User: The target is peptide methionine sulfoxide reductase MsrB.

Target sequence: MTDIKTTTGSGTVQKSESEWRKELTPMQYAVLREKATERPFTGEYDHSFDPGTYVCAGCGQPLFESDDKFDSGCGWPAFSAPAAESSIAEERDVSHGMVRTEVLCAKCDGHLGHVFPDGPGPTGLRYCINSAALKLEPK

Starting binder: MTEYERAWRIYRSFSPEMKEEFRRLQIEAVASGELDRLLAATGMSLEDVMNELRARLIKRFLARRRAAAQ

The two are predicted to dock like this:
């Protein structure tokens, strides 16, 4: 079986899917590589507001800051902005008969979740992100 | 206005104590299989089904609190 290497417009991490399977837990792989959505209220960071930087669980890219995390009441981690615009990539997602904007790690193309224009803060954005895609590096 | 925006306006008005109680109600509904029954019945994304469930749960939550205050 031949693994397909991922490519990005700006990403620097390229691994085969078999390499990813060896390095990631099953849930991390399901989310980052297979685009699964974790069950609500089950994620490590769903109801956690500890200070720090949320990095990609796959490649370590800084993705979100705890200062941008808010309580969305939804059962998944929510952020108002990425750590930097260049940290993430966005793609159109038409699955389930609706148009959503998929959010990807710009470095490794790992699936993170989706972004919606219905956020409560000055950005107007809600990045709805799977905990399994993230690792908190404490301050 | 989206289902999330509508629910968010109500949720934002909750005290911290109410938010914690409402979180427990949501966890109960997921554990009881209510989320999975809606998911099977609609075919919608998990996020969209959760939005629908949350709208139902807000009504249920407020009714419970009114009854408890009597």
């Amino acid at each position: 079986m031949t693994d397909i290497k991922t490519t990005t417009g700006s990403g620097t991490v390229q691994k085969s899917e078999s390499e990813w399977r060896k390095e990631l837990t099953p849930m991390q792989y399901a989310v980052l590589r297979e685009k699964a959505t974790e069950r609500p209220f089950t994620g490590e960071y769903d109801h956690s507001f500890d200070p720090g930087t949320y990095v990609c669980a796959g490649c370590g890219q800084p993705l979100f800051e705890s200062d941008d995390k808010f309580d969305s009441g939804c059962g998944w981690p929510a952020f108002s902005a990425p750590a930097a615009e260049s940290s993430i990539a966005e793609e159109r997602d038409v699955s389930h008969g609706m148009v959503r904007t998929e959010v990807l790690c710009a470095k490794c193309d790992g699936h993170l979740g989706h972004v919606f224009p219905d956020g409560p803060g000055p950005t107007g954005l809600r990045y709805c992100i799977n905990s399994a895609a993230l690792k908190l590096e404490p301050k | 206005m989206t289902e999330y925006e509508r629910a968010w306006r109500i949720y934002r008005s909750f005290s911290p104590e109410m938010k914690e109680e409402f979180r427990r109600l949501q966890i109960e509904a997921v554990a009881s299989g209510e989320l999975d029954r809606l998911l099977a019945a609609t075919g919608m994304s998990l996020e969209d089904v959760m939005n629908e469930l949350r709208a139902r749960l807000i009504k249920r939550f407020l009714a419970r609190r009114r009854a408890a205050a009597q």

Expert: Every structure and binding effect here is predicted by computation, not measured in a laboratory.

User: What does Glu5Leu do in the binder's first helix?

Expert: Predicted affinity is essentially unchanged, so the starting design remains the current lead. Glu5 rests against the target's Asp118, and leucine keeps that contact while reaching Pro120. Removing an acid from beside another acid might be expected to help, but no clear benefit appears.

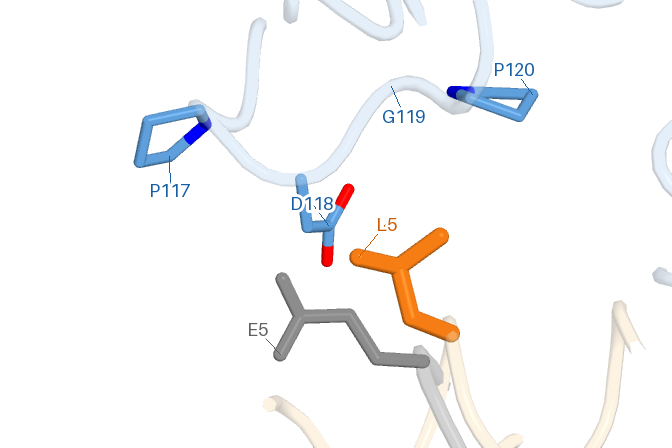
Glu5Leu beside the target's Asp118 and Pro120, with the old side chain gray, the new one orange and target residues blue. Dashes in these pictures mark polar contacts in a single prediction; some don't hold up in repeat predictions, and the text doesn't count them.

User: And Tyr4Asn, next door?

Expert: It comes out about level in the prediction and is not kept. The tyrosine ring lies against the target's Asp118 and Arg126, while the shorter asparagine only grazes Asp118. Either the ring contributes little, or new contacts elsewhere compensate, such as a hydrogen bond from the binder's Arg54 to the target's Ser72 backbone.

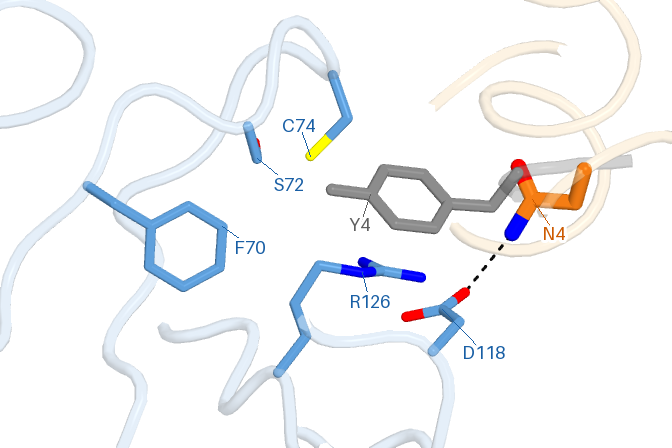
Tyr4Asn near the target's Asp118 and Arg126.

User: What about Leu35Phe + Ser45Pro?

Expert: The pair is predicted to strengthen binding and becomes the current lead. In helix 3, Phe35 sits on the target's Pro40, as leucine did. In the loop before helix 4, serine hardly reached the target's Arg100, whereas Pro45 nestles against His96, Met98 and Arg100. Proline may supply both nonpolar surface and a stiffer loop, though neither mutation is tested alone.

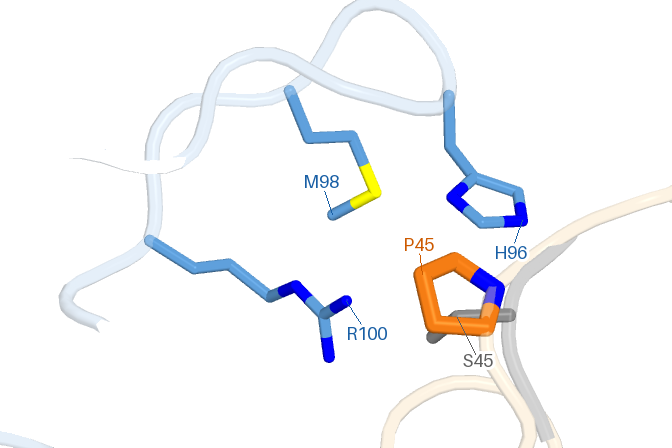
Ser45Pro with the target's His96, Met98 and Arg100.

User: How does Arg23His + Pro45Leu + Glu47Thr fare?

Expert: Computed binding goes down sharply, so the current lead stays. In helix 2, His23 still touches the target's Phe41 and His47 but lacks arginine's salt bridge to Asp46. In helix 4, Thr47 stays on the target's Trp76 but lacks glutamate's salt bridge to Arg100. Leu45 also lets go of the target's Met98. The lost charge pairs are plausible causes.

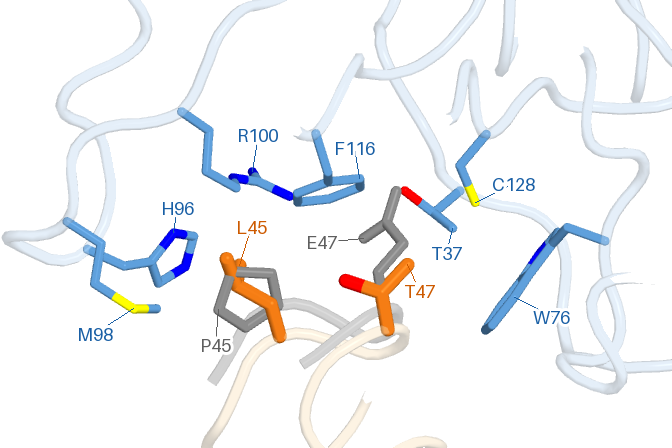
Glu47Thr and Pro45Leu near the target's Trp76, His96, Met98 and Arg100.

User: What happens with Tyr11His in helix 1?

Expert: It comes out behind the current lead in the prediction and is dropped. Tyr11 lies along the target's Asp71, Ser72 and Gly73 and hydrogen-bonds to Asp71. Histidine loses that bond and the Ser72 contact. As this is the only mutation, it suggests that tyrosine's reach and hydroxyl suit this loop.

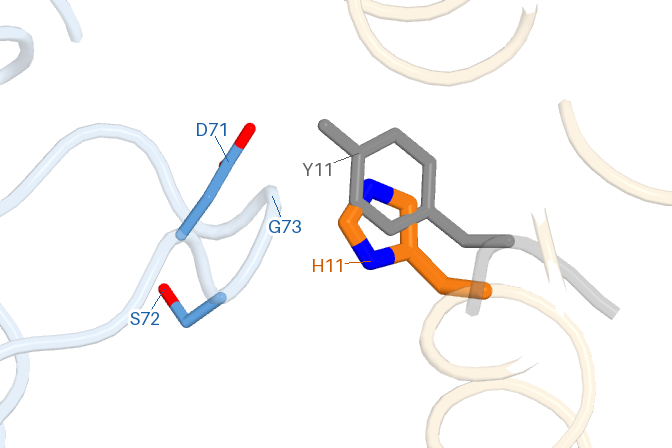
Tyr11His against the target's Asp71, Ser72 and Gly73.

User: And Phe35Tyr + Glu47Ile + Asp48Tyr?

Expert: Predicted affinity decreases, and the set is discarded. Tyr35 stays on the target's Pro40. Ile47 adds contacts with the target's Phe116 and Cys128 but gives up the Arg100 salt bridge, while Tyr48 extends from Met98 onto Arg100 and Phe116. Extra packing may be poor compensation for removing acids beside a positively charged arginine.

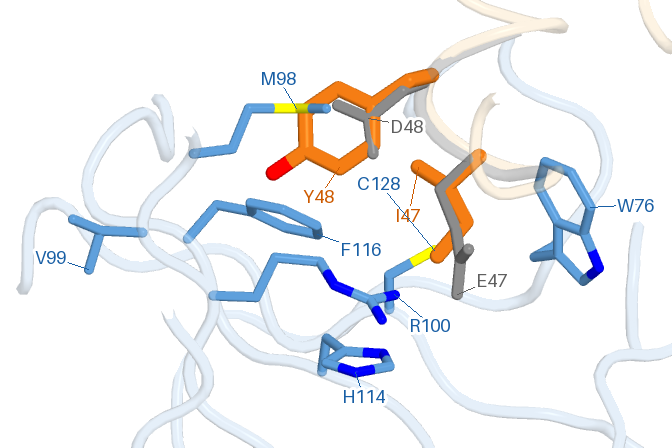
Glu47Ile and Asp48Tyr among the target's Trp76, Met98, Arg100, Phe116 and Cys128.

User: What does Glu5Gln + Trp8Ala + Leu46Met give?

Expert: This set comes out ahead in the prediction and becomes the current lead. Glu5 had no steady contact in the preceding lead, but Gln5 touches the target's Asp118 and hydrogen-bonds to the Pro117 backbone. Ala8 simply rests on Asp118, giving up tryptophan's hydrogen bond to that residue's backbone and its packing on Phe70, Ser72 and Pro120. The binder's Arg12 now bonds to that backbone instead. In helix 4, Met46 keeps leucine's contact with the target's Trp76 and trades Thr37 for Arg39. A smaller residue at position 8 may let helix 1 settle differently, but the credit belongs to the whole set.

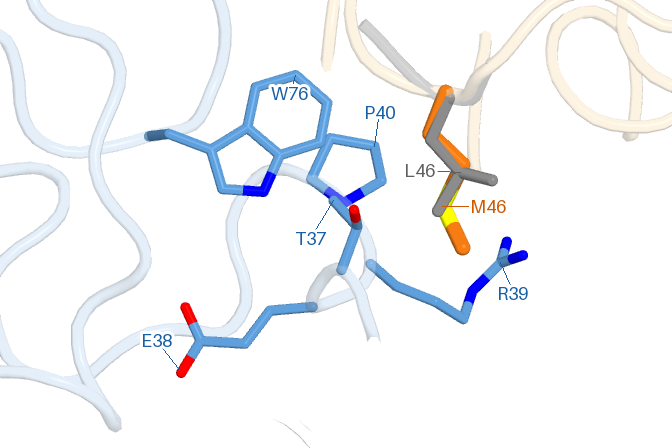
Leu46Met with the target's Thr37, Arg39 and Trp76.

User: What about Ala8Val + Arg23Tyr?

Expert: They are predicted to weaken binding greatly and are not adopted. Val8 leaves the target's Asp118 and only brushes Ser72, while the binder's Gln5 and Arg12 lose their hydrogen bonds to the target's backbone. Tyr23 still lies on the target's Phe41 and His47, but a neutral hydrogen bond replaces the salt bridge to Asp46. Either a shifted helix 1 or the missing charge could be responsible.

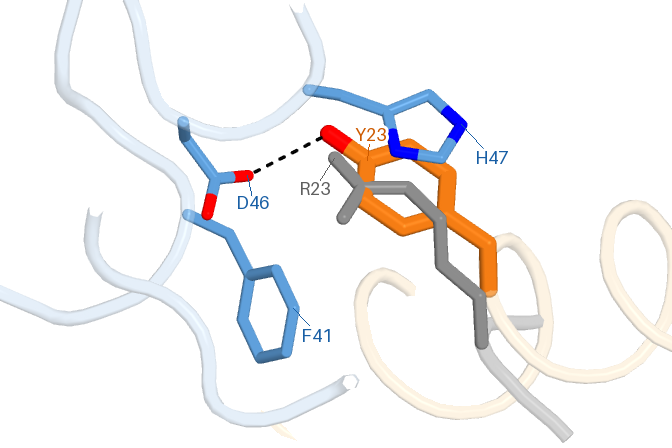
Arg23Tyr beside the target's Phe41, Asp46 and His47.

User: How about Asp36Trp + Pro45Tyr + Arg54Trp?

Expert: Computed binding falls steeply, leaving the current lead in place. Tyr45 keeps proline's partners, reaches the target's His114 and adds hydrogen bonds to Asp93 and the Ser95 backbone. However, Trp36 in helix 3 merely leans on the target's Arg39 and Pro40, where aspartate formed a salt bridge with Arg39. In helix 4, Trp54 covers the target's Ser72, Gly73 and Cys74 but forfeits arginine's salt bridge to Asp118 and hydrogen bond to the Ser72 backbone. The added aromatic surface apparently cannot make up for these polar pairings.

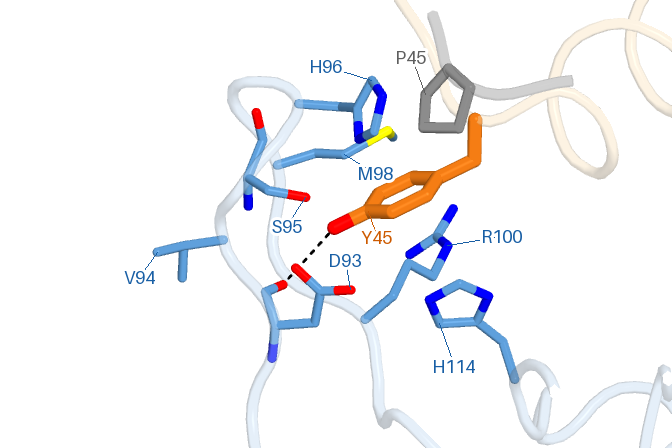
Pro45Tyr with the target's Asp93, Ser95, His96, Met98, Arg100 and His114.

User: And Arg12Lys + Phe35Trp + Gly43Phe?

Expert: This set lands far behind in the prediction and is set aside. Lys12 keeps the positive charge and the contact with the target's Pro120, but not arginine's hydrogen bond to the Asp118 backbone. Trp35 holds the target's Pro40 but loses Arg39. Phe43, like glycine, scarcely reaches the target's His96. Replacing a loop glycine could strain the binder, although contacts cannot show that.

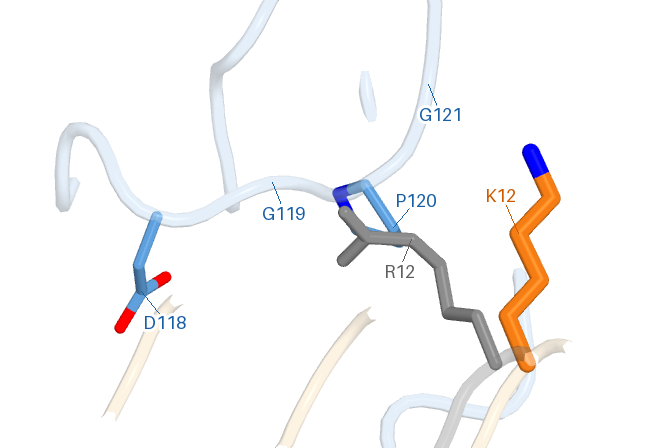
Arg12Lys near the target's Asp118 and Pro120.

User: What follows from Gln5Ala + Met50Leu + Arg54Glu?

Expert: Predicted affinity decreases substantially, so none is kept. Ala5 loses the hydrogen bond to the target's Pro117 backbone. Leu50, in helix 4, retains methionine's contacts with the target's Pro40, Phe41 and Trp76. Glu54 loses both the bond to the target's Ser72 backbone and the Asp118 salt bridge. Arg54 does sit near the target's like-charged Arg126, but reversing its charge creates no pairing there and probably costs more than it relieves.

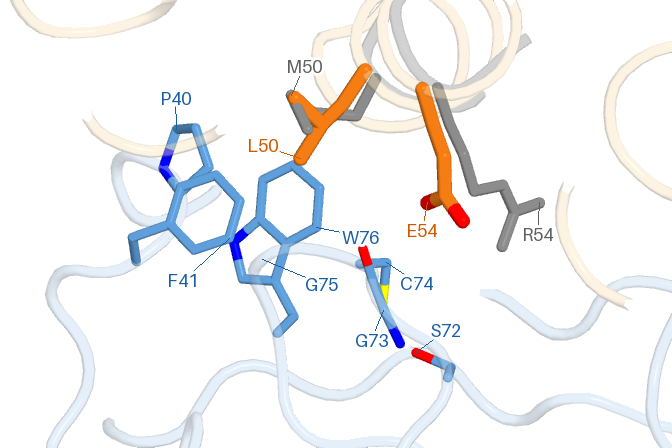
Met50Leu and Arg54Glu near the target's Pro40, Phe41, Ser72, Cys74 and Trp76.

User: What does Arg23Lys + Asn51Val do?

Expert: The pair is predicted to weaken binding considerably, and the current lead stands. Lys23 hydrogen-bonds to the target's His47 but makes no salt bridge with Asp46, so positive charge alone does not reproduce arginine's pairing. In helix 4, Asn51 hydrogen-bonds to the target's Arg126, which valine's nonpolar side chain cannot do. Both losses may matter.

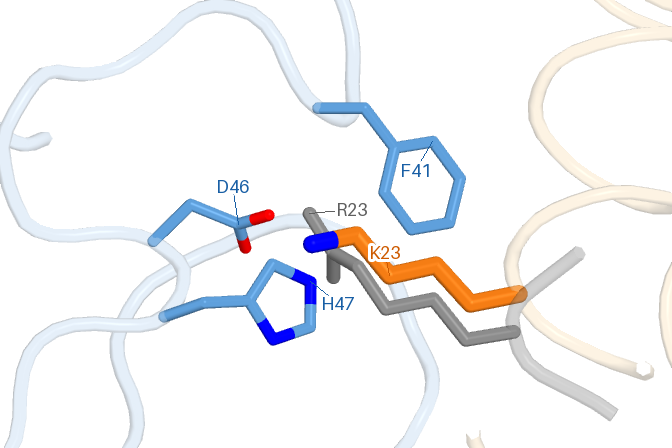
Arg23Lys with the target's Phe41, Asp46 and His47.

User: And Asn51Thr on its own?

Expert: Computed binding holds roughly steady, so Asn51 stays. Threonine preserves the hydrogen bond to the target's Arg126. It is shaped much like valine but carries a hydroxyl, which suggests that a small hydrogen-bond acceptor is enough here.

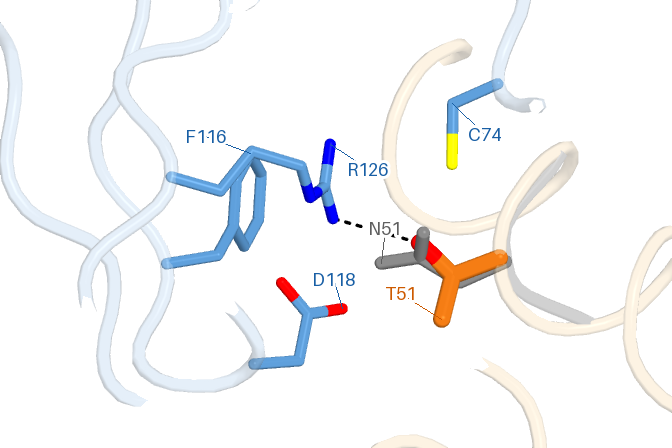
Asn51Thr beside the target's Arg126.

User: How does Gln5Asn + Arg12Pro + Glu47Gln compare?

Expert: It comes out well behind in the prediction and is dropped. The shorter Asn5 misses the target's Pro117 backbone. Pro12 still touches the target's Pro120 but loses the Asp118 backbone bond, and proline may distort helix 1. Gln47 keeps glutamate's packing and gains a bond to the target's Cys128 backbone, but surrenders the Arg100 salt bridge and hydrogen bonds to Thr37 and His114. Its charge may matter as well as its shape.

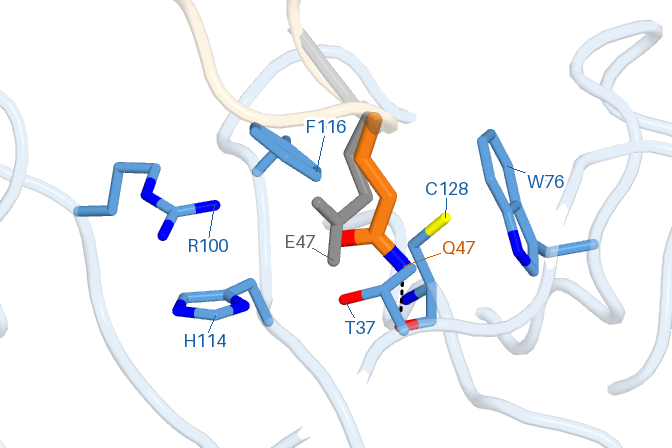
Glu47Gln among the target's Thr37, Trp76, Arg100, His114, Phe116 and Cys128.

User: What about Val30Asn + Asp36Tyr + Met46His?

Expert: Computed binding drops a long way, and the current lead is retained. Val30 in helix 2 packs against the target's Phe41, which polar asparagine hardly touches. Tyr36 loses the salt bridge to the target's Arg39. His46 stays on the target's Trp76 but swaps Arg39 for Thr37. Together they seem to loosen the hold on the target loop running from Arg39 to Phe41.

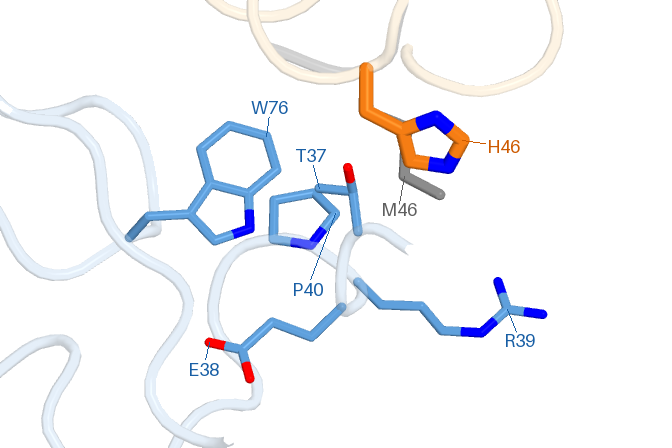
Met46His near the target's Thr37, Arg39 and Trp76.

User: What happens with Gln26Ala in helix 2?

Expert: Predicted affinity increases, making this the current lead. Gln26 touches the target's Phe41 and hydrogen-bonds to the Gly73 backbone. Alanine keeps only the Phe41 contact, while the binder's Met50 now reaches the target's Cys74 and its Glu47 loses the bond to Thr37. The contacts do not fully explain the gain. Perhaps a small nonpolar side chain fits better beside Phe41 and avoids the cost of burying an amide.

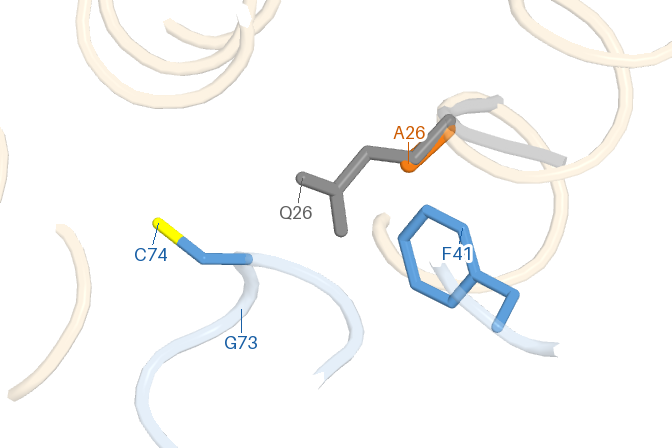
Gln26Ala with the target's Phe41, Gly73 and Cys74.

User: And Ala8Arg + Arg12Pro + Arg23Met?

Expert: The set is predicted to weaken binding markedly and is not kept. Arg8 stays on the target's Asp118 and bonds to the Gly119 backbone, but Pro12 loses the Asp118 backbone bond and the binder's Gln5 detaches. Met23 touches the target's His47 but cannot form the Asp46 salt bridge. A disturbed helix 1 and the lost charge pair could both contribute.

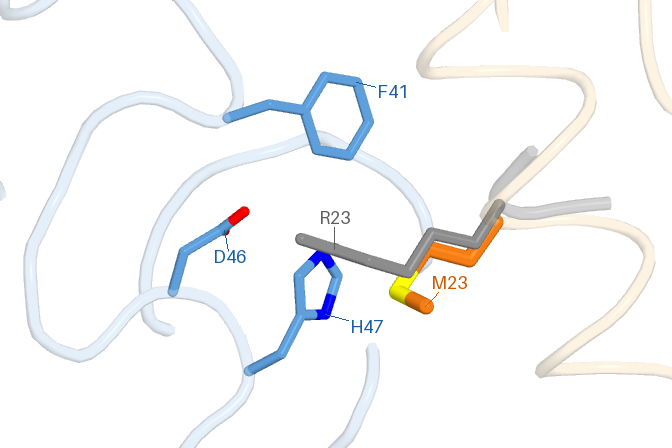
Arg23Met beside the target's Asp46 and His47.

User: Which design is best overall, and what does this target want?

Expert: The best carries Glu5Gln + Trp8Ala + Gln26Ala + Leu35Phe + Ser45Pro + Leu46Met. It comes out far ahead of the start in the prediction, and its interface is modelled with confidence.

Final binder: MTEYQRAARIYRSFSPEMKEEFRRLAIEAVASGEFDRLLAATGMPMEDVMNELRARLIKRFLARRRAAAQ

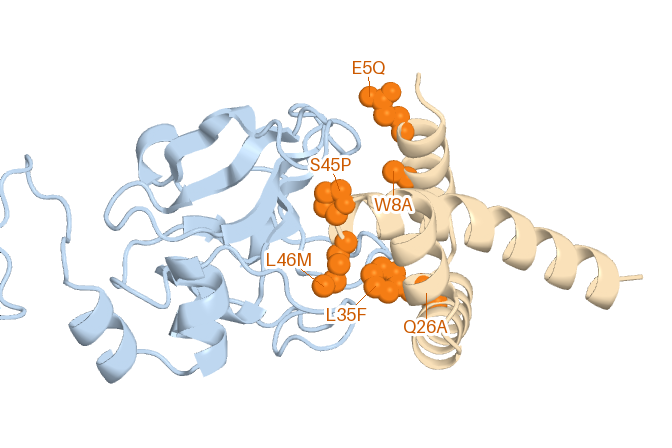
The whole final complex, with the target pale blue, the binder pale orange and side chains that differ from the start as orange spheres.

The predictions favor a nonpolar center. The binder's Ala26, Ile27, Val30, Phe35, Met46 and Met50 cover the target's Pro40, Phe41 and Trp76, while its Pro45 rests on the target's His96, Met98 and Arg100. Small side chains suit binder position 26 and, less certainly, position 8.

Around that center, they favor matched charges: the binder's Arg23, Asp36 and Arg54 with the target's Asp46, Arg39 and Asp118, respectively, and the binder's Glu47 and Asp48 with the target's Arg100. They also favor hydrogen bonds from the binder's Tyr11 to the target's Asp71, from its Gln5 and Arg12 to the target's backbone at Pro117 and Asp118, and from asparagine or threonine at binder position 51 to the target's Arg126.

The predictions argue against trading those charge pairs for bulk, assuming lysine can replace arginine, placing proline within helix 1 or putting polar residues against the target's Phe41. Those warnings come from combined mutations, so each is less certain than the preferences for Tyr11 and Ala26, which rest on single changes.